Changing an antibody Fv against a DUF3006 protein

The target was a DUF3006 domain-containing protein from Bacillota: MAISERQAMVIDRIVDGVWAVLLSGDGQKQLTVPVEKLPAGSREGMWLQVRLEDGRLVEAELDLEKTEEVKARIQLKRARLLERMQRREGGT

The starting Fv, numbered sequentially along its heavy chain (HC) and light chain (LC), was: VH: EVQLVESGGGLVQPGGSLRLSCAASGFTDSISYMHWVRQAPGKGLEWVAYINANSGITSYADSVKGRFTISADTSKNTAYLQMNSLRAEDTAVYYCARFGSEDGDPKYYWGQGTLVTVSS VL: DIQMTQSPSSLSASVGDRVTITCRASQSIKDLFAWYQQKPGKAPKLLIYSASRLASGVPSRFSGSRSGTDFTLTISSLQPEDFATYYCQQFPDFPYTFGQGTKVEIK

In silico complex, binder last:
Amino acid sequence: MAISERQAMVIDRIVDGVWAVLLSGDGQKQLTVPVEKLPAGSREGMWLQVRLEDGRLVEAELDLEKTEEVKARIQLKRARLLERMQRREGGT
Amino acid sequence: EVQLVESGGGLVQPGGSLRLSCAASGFTDSISYMHWVRQAPGKGLEWVAYINANSGITSYADSVKGRFTISADTSKNTAYLQMNSLRAEDTAVYYCARFGSEDGDPKYYWGQGTLVTVSS
Amino acid sequence: DIQMTQSPSSLSASVGDRVTITCRASQSIKDLFAWYQQKPGKAPKLLIYSASRLASGVPSRFSGSRSGTDFTLTISSLQPEDFATYYCQQFPDFPYTFGQGTKVEIK
């Protein structure tokens, strides 16, 4: 029986208008698929719940909750970086 | 018009540190991802690092892992490369680059490069 | 890691010549492949994307093709501005890799 895994992957990039690069959150797993294999409404930066069989994409659903969670986490990191940079520019 | 501008290159001794900046302008969205690619004098192109600021995912060439750190500030549309423990073989012109599409049209962008010289 | 083997490393040619440069990938990369032109002191410029598609603003004398893992850049009639170094690149598989380059020189 084929090895079947469910996991979260992000649509990292759309390349040349035809290929989507999917990455796991740790960047250790990469999968490149035709964009037509993705759910309707898929765009760069959206997270998917995918099912893989022997490393091949067999199912993908948009994970809008995770998409918003990661966006908020990155915005918080951005705000902390900006605050530190502004203190360095204006402080002693 | 779309521009990528590197800065921060210079002369540094082995074991030293430098921080490179890549300022992006003219894109229809804020910077989401960026690559660094370097070229030693008279040599070919070598990919160095990648960041996607929207996912937080990074990737590095083996030659720089543990010494270089890529980061981004999307509010300034700027990516950074912190280079520590520099070696003579890190001497190169460093380019920032984007390899992808804009509005479905493949548009690959490169900066003009910034020279890093590591010499005692 | 995917290796890109580019040949020749250099060639001499005259204006008007047909020039062919090849790149071989060490494993299948489908059409995730580009050709660049680089002149001294300048950044690389995209010529061909998706193995065979001409980038915007690039003259039609440039063409690209793929057969399996073998990729070819052809310049049908070499012009003075085409004397440069040419690189192939695979993507999006990390680490991204380039061919070693082909310097096209005036004879």

All structures, and all gains, losses and ties in binding, were computed rather than measured.

Variant HC Y50K + Y108S showed a loss in predicted affinity. In CDR-H2, Y50 had packed against and hydrogen-bonded to target D12 and R13, while Y108 in CDR-H3 had bonded to target D16. The variant could not be placed reliably, so the cause was unclear, though lysine might be repelled by R13.

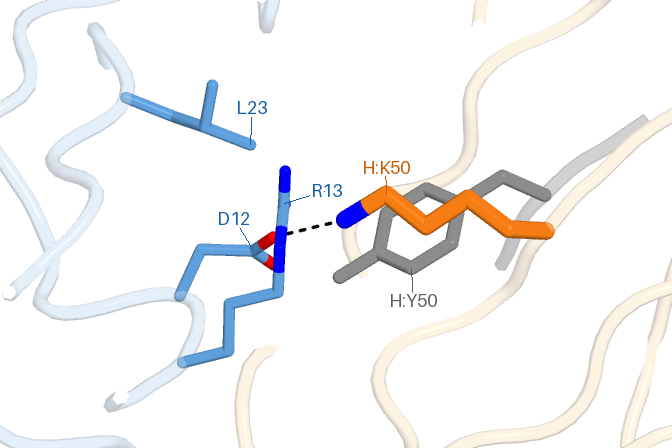
HC Y50K near target D12, R13 and L23, with the old side chain gray, the new one orange and target residues blue. Only one of the repeated predictions is pictured each time, with dashes for its possible hydrogen bonds; a bond that most other predictions lack is treated as absent in the text.

When HC Y33E + G56N was introduced into the baseline, predicted binding held steady. CDR-H1 position 33 stopped packing on target R13 and put a negative charge near target E44, while N56 packed against target I74. These effects may have cancelled, and the baseline stayed.

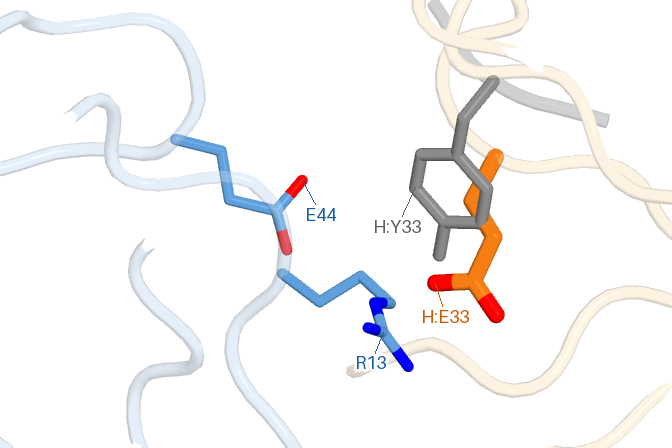
HC Y33E with target R13 and E44.

The next design carried HC Y108G + LC F91D, and the computed outcome was a decline. It had no dependable binding geometry. The changes removed the tyrosine that bonded to target D16 and the CDR-L3 ring resting on target V15, a greasy neighbor unlikely to suit aspartate.

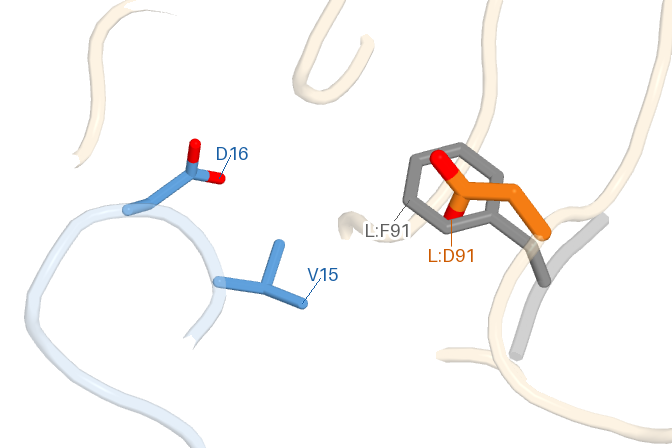
LC F91D with target V15 and D16.

With HC G100Y + S101D + LC P92Q, predicted affinity stayed where it was. HC Y100 found no lasting partner. HC D101 packed on target V15 and bonded to the backbone of D16, but sat near that residue's like charge. LC Q92 kept a backbone bond to target Q30 while losing proline's packing on V21. None was kept.

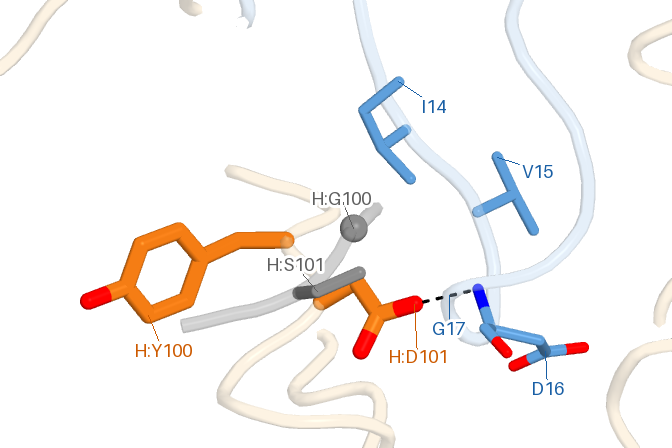
HC S101D and G100Y with target I14, V15, D16 and G17.

With HC N54L + I57T + LC S50Y in place, the binder was predicted to underperform the baseline. HC N54 had only grazed the target, but HC I57 had packed on target L23 and LC S50 had bonded to target D16. Disturbing either could have mattered, but the variant's placement was too uncertain to tell.

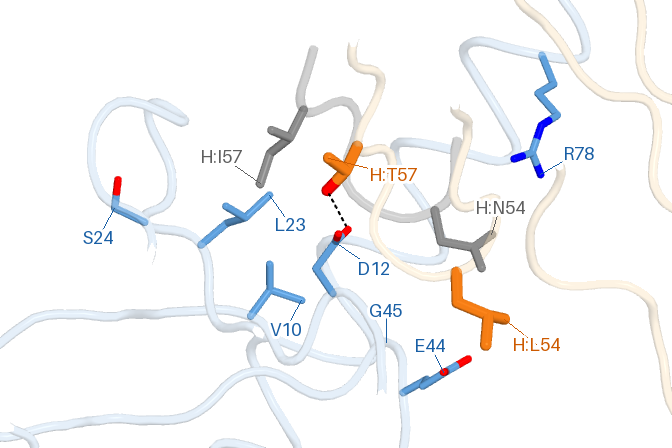
HC I57T and N54L with target V10, D12, L23, S24, E44, G45 and R78.

Variant HC Y33F + Y50I + Y108D suffered a large loss in predicted affinity and could not be positioned reliably. It replaced the tyrosines facing target D12, R13 and D16 all at once. Isoleucine cannot supply a side-chain hydrogen bond, and aspartate might repel D16.

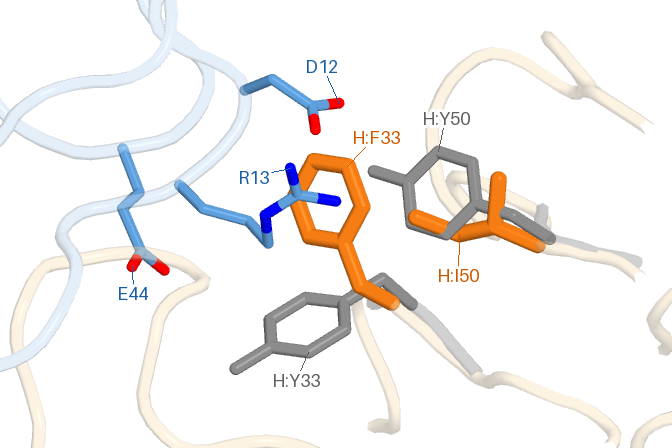
HC Y33F and Y50I, laid onto the earlier design's pose, with target D12, R13 and E44.

When HC S55I + F99M was introduced, predicted binding improved greatly, and this became the baseline. Serine 55 had packed on target V10, and the larger, hydrophobic isoleucine covered D12 as well. Position 99 made no stable target contact before or after. Better packing at 55 was a plausible explanation, although neither change was tested alone and LC contacts also rearranged.

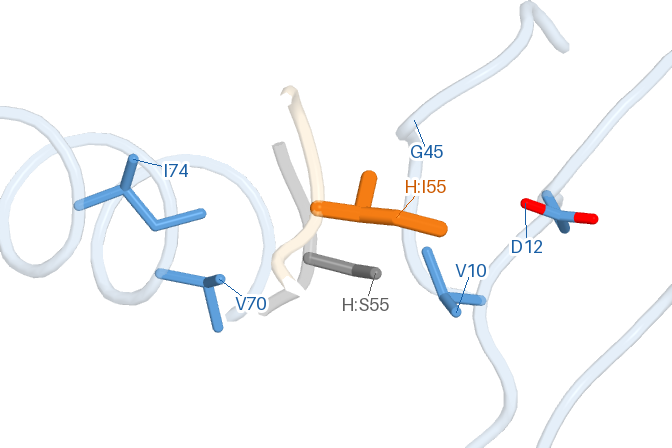
HC S55I with target V10, D12, G45, V70 and I74.

HC A53S + LC F91L + P92D came next, bringing a computed improvement and a new baseline. HC S53 retained a backbone bond to target R78. The LC positions gave up packing on target V15 and V21: L91 bonded through its backbone to R13 and Q30, and D92 kept the Q30 bond and added one to T32. The binder also shifted, bringing HC I57 onto target V10 and G25, so the gain may have reflected the overall fit.

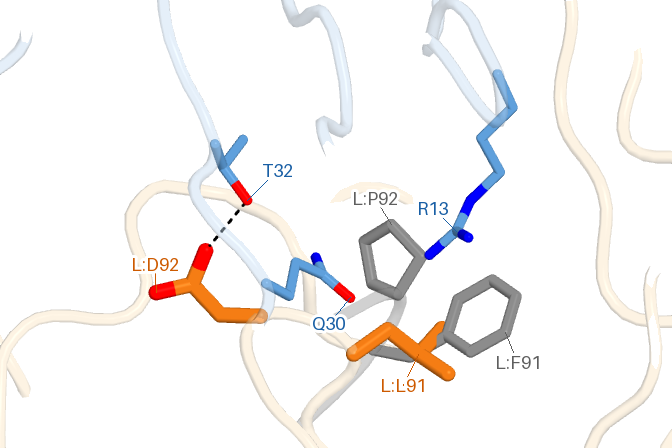
LC P92D and F91L with target R13, Q30 and T32, the old binder laid onto the new pose.

With LC D31N + L32V + D92L, predicted affinity fell sharply, and no trustworthy complex emerged. LC D31 had only brushed target W19. Valine shortened a CDR-L1 side chain that had packed on target V15 and T32, and leucine could not reproduce aspartate's bond to T32. Either might have contributed.

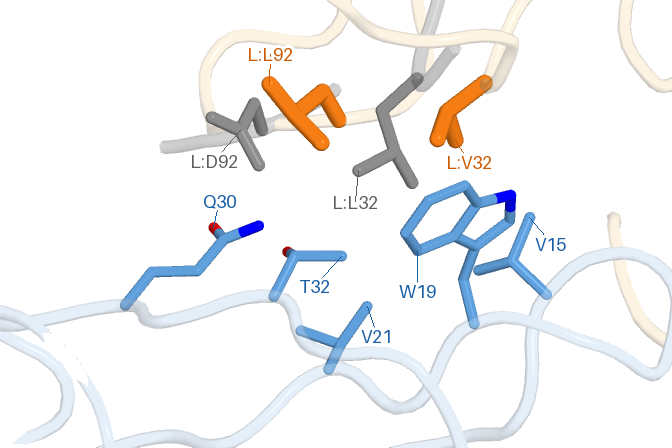
LC L32V and D92L with target V15, W19, V21, Q30 and T32.

With HC Y50I + T58Q + LC D31M, the binder was expected to underperform the baseline. HC I50 lost both the packing and the hydrogen bond to target D12, and HC position 58 remained marginal. LC M31 gained packing on target W19, apparently too little to compensate.

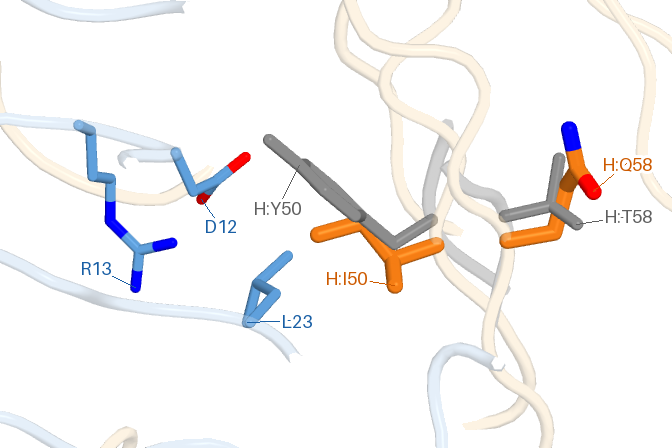
HC Y50I and T58Q with target D12, R13 and L23.

Variant HC S53E + I57V showed essentially no change in predicted affinity and was not kept. E53 traded the backbone bond to target R78 for a salt bridge with K77. The shorter V57 held target L23 but let go of V10 and G25, perhaps offsetting any benefit from the charge pair.

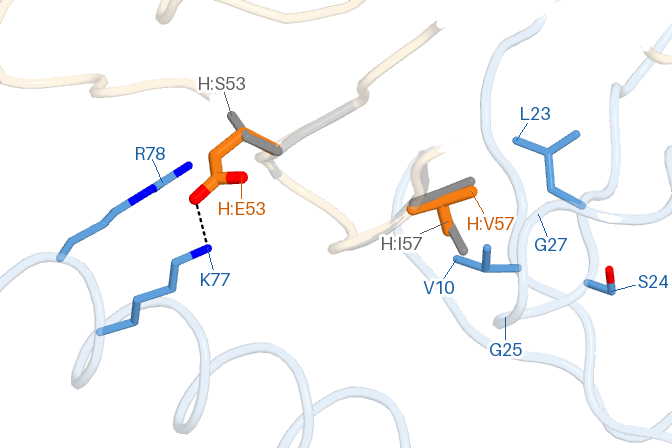
HC I57V and S53E with target V10, L23, S24, G25, G27, K77 and R78.

When HC I57Y + S101Y + LC Y96F was introduced, predicted binding declined steeply. HC Y57 kept only target L23, and HC Y101 lay against target D16 and G17. LC F96, lacking a hydroxyl, lost its bond to target Q30 and packed on R13 instead. The binder moved, possibly to fit the added rings, and LC R53 lost its salt bridge with target D16.

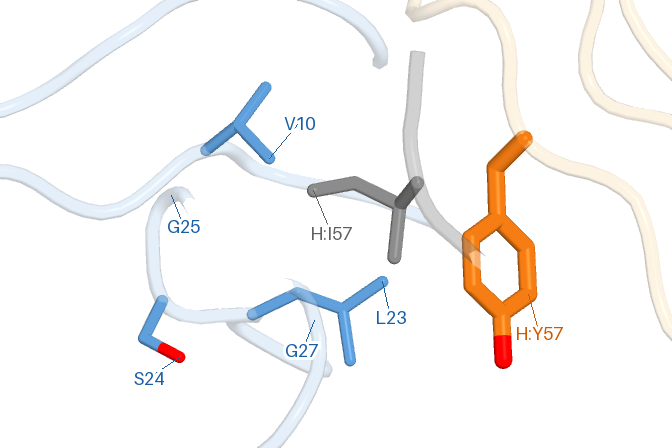
HC I57Y with target V10, L23, S24, G25 and G27.

The next changes were HC I55Y + LC R53N + L91M, and the computed outcome was a large decline. HC Y55 bonded to the backbone of target G45 but no longer packed on D12. Neutral LC N53 lost the salt bridge to target D16, and LC M91 lost the backbone bond to target R13. Neighboring CDR-H2 contacts also disappeared, suggesting a poorer fit around the bulky ring.

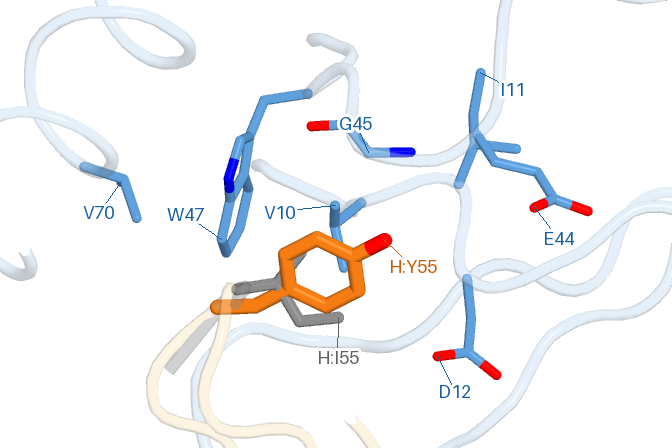
HC I55Y with target V10, I11, D12, E44, G45, W47 and V70.

With HC S101V + LC Y49R, predicted affinity rose, and both changes joined the baseline. Where serine had skimmed the surface, HC V101 packed on target R13 and V15. Nearby, HC P106 met V15 and HC G104 formed a backbone bond with target D16, although HC D105 approached that residue's like charge. Framework LC R49 had no persistent contact, so a better-seated CDR-H3 seemed the likelier cause.

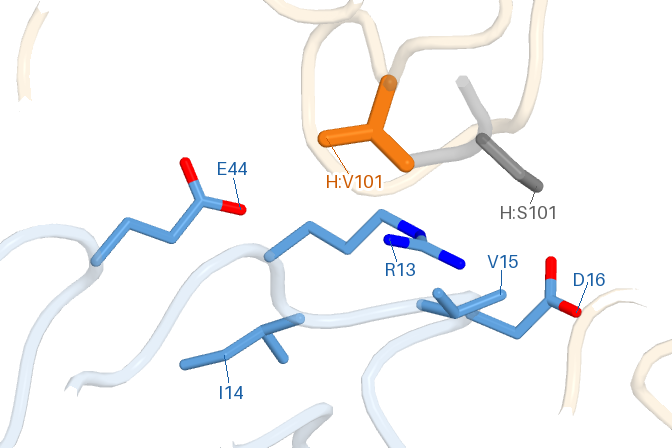
HC S101V with target R13, I14, V15, D16 and E44.

With HC S53L + N54Y in place, the binder was predicted to underperform the baseline. Both original residues had by now formed hydrogen bonds with target R78. L53 merely brushed target I74 and Y54 packed on G45, probably a poor exchange for small polar groups suited to arginine.

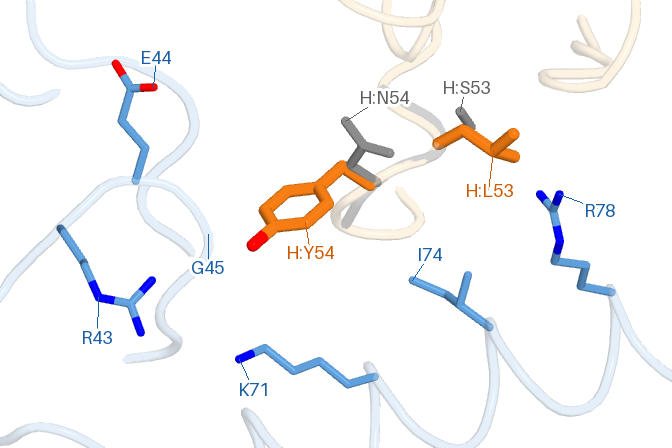
HC N54Y and S53L with target R43, E44, G45, K71, I74 and R78.

Variant HC G56L + LC R53P left predicted affinity about the same and was not adopted. HC L56 packed on target V70, R73 and I74, while HC S53 lost its backbone bond to R78. Proline removed the LC R53 salt bridge to target D16, but LC R49 formed one instead, which may have cushioned the loss.

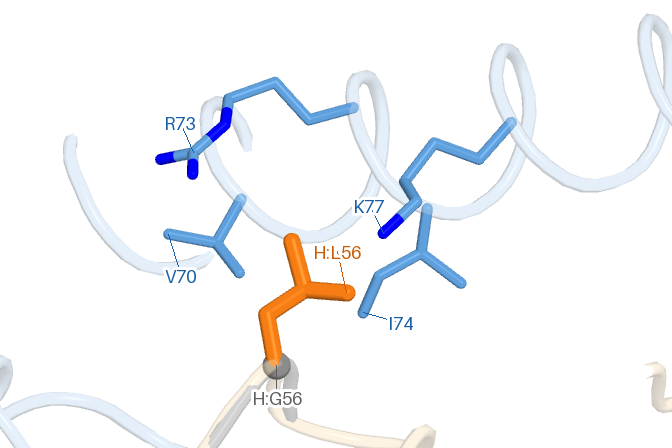
HC G56L with target V70, R73, I74 and K77.

The best design carried HC A53S + S55I + F99M + S101V and LC Y49R + F91L + P92D. It was predicted to bind far better than the starting Fv, with a confidently modelled interface.

Its sequence was: VH: EVQLVESGGGLVQPGGSLRLSCAASGFTDSISYMHWVRQAPGKGLEWVAYINSNIGITSYADSVKGRFTISADTSKNTAYLQMNSLRAEDTAVYYCARMGVEDGDPKYYWGQGTLVTVSS VL: DIQMTQSPSSLSASVGDRVTITCRASQSIKDLFAWYQQKPGKAPKLLIRSASRLASGVPSRFSGSRSGTDFTLTISSLQPEDFATYYCQQLDDFPYTFGQGTKVEIK

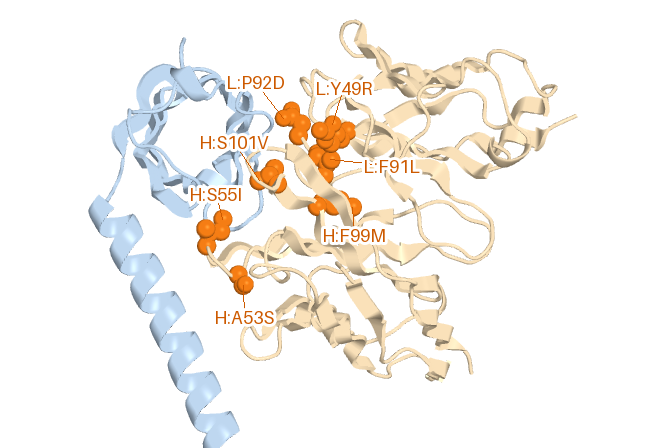
The final complex, with the target pale blue, the binder pale orange and side chains differing from the start as orange spheres.

Overall, the predictions favored branched hydrophobic side chains at HC 55 and 57 against target V10 and L23, and valine at HC 101 against target R13 and V15. Around these, they favored tyrosines at HC 33 and 50 for target D12 and R13, small polar residues at HC 53 and 54 for target R78, and an arginine at LC 53, or possibly 49, for target D16. Target Q30 and T32 were served by the backbone of LC 91 and 92, the aspartate at LC 92 and the tyrosine at LC 96.

The predictions disfavored designs that replaced HC Y50, put tyrosine at HC 55 or 57, or traded the hydrogen bonds to target R78 or T32 for hydrophobic bulk. Acidic side chains added near target D16 or E44 brought no evident benefit. Because changes always came in groups, each of these preferences remained an inference.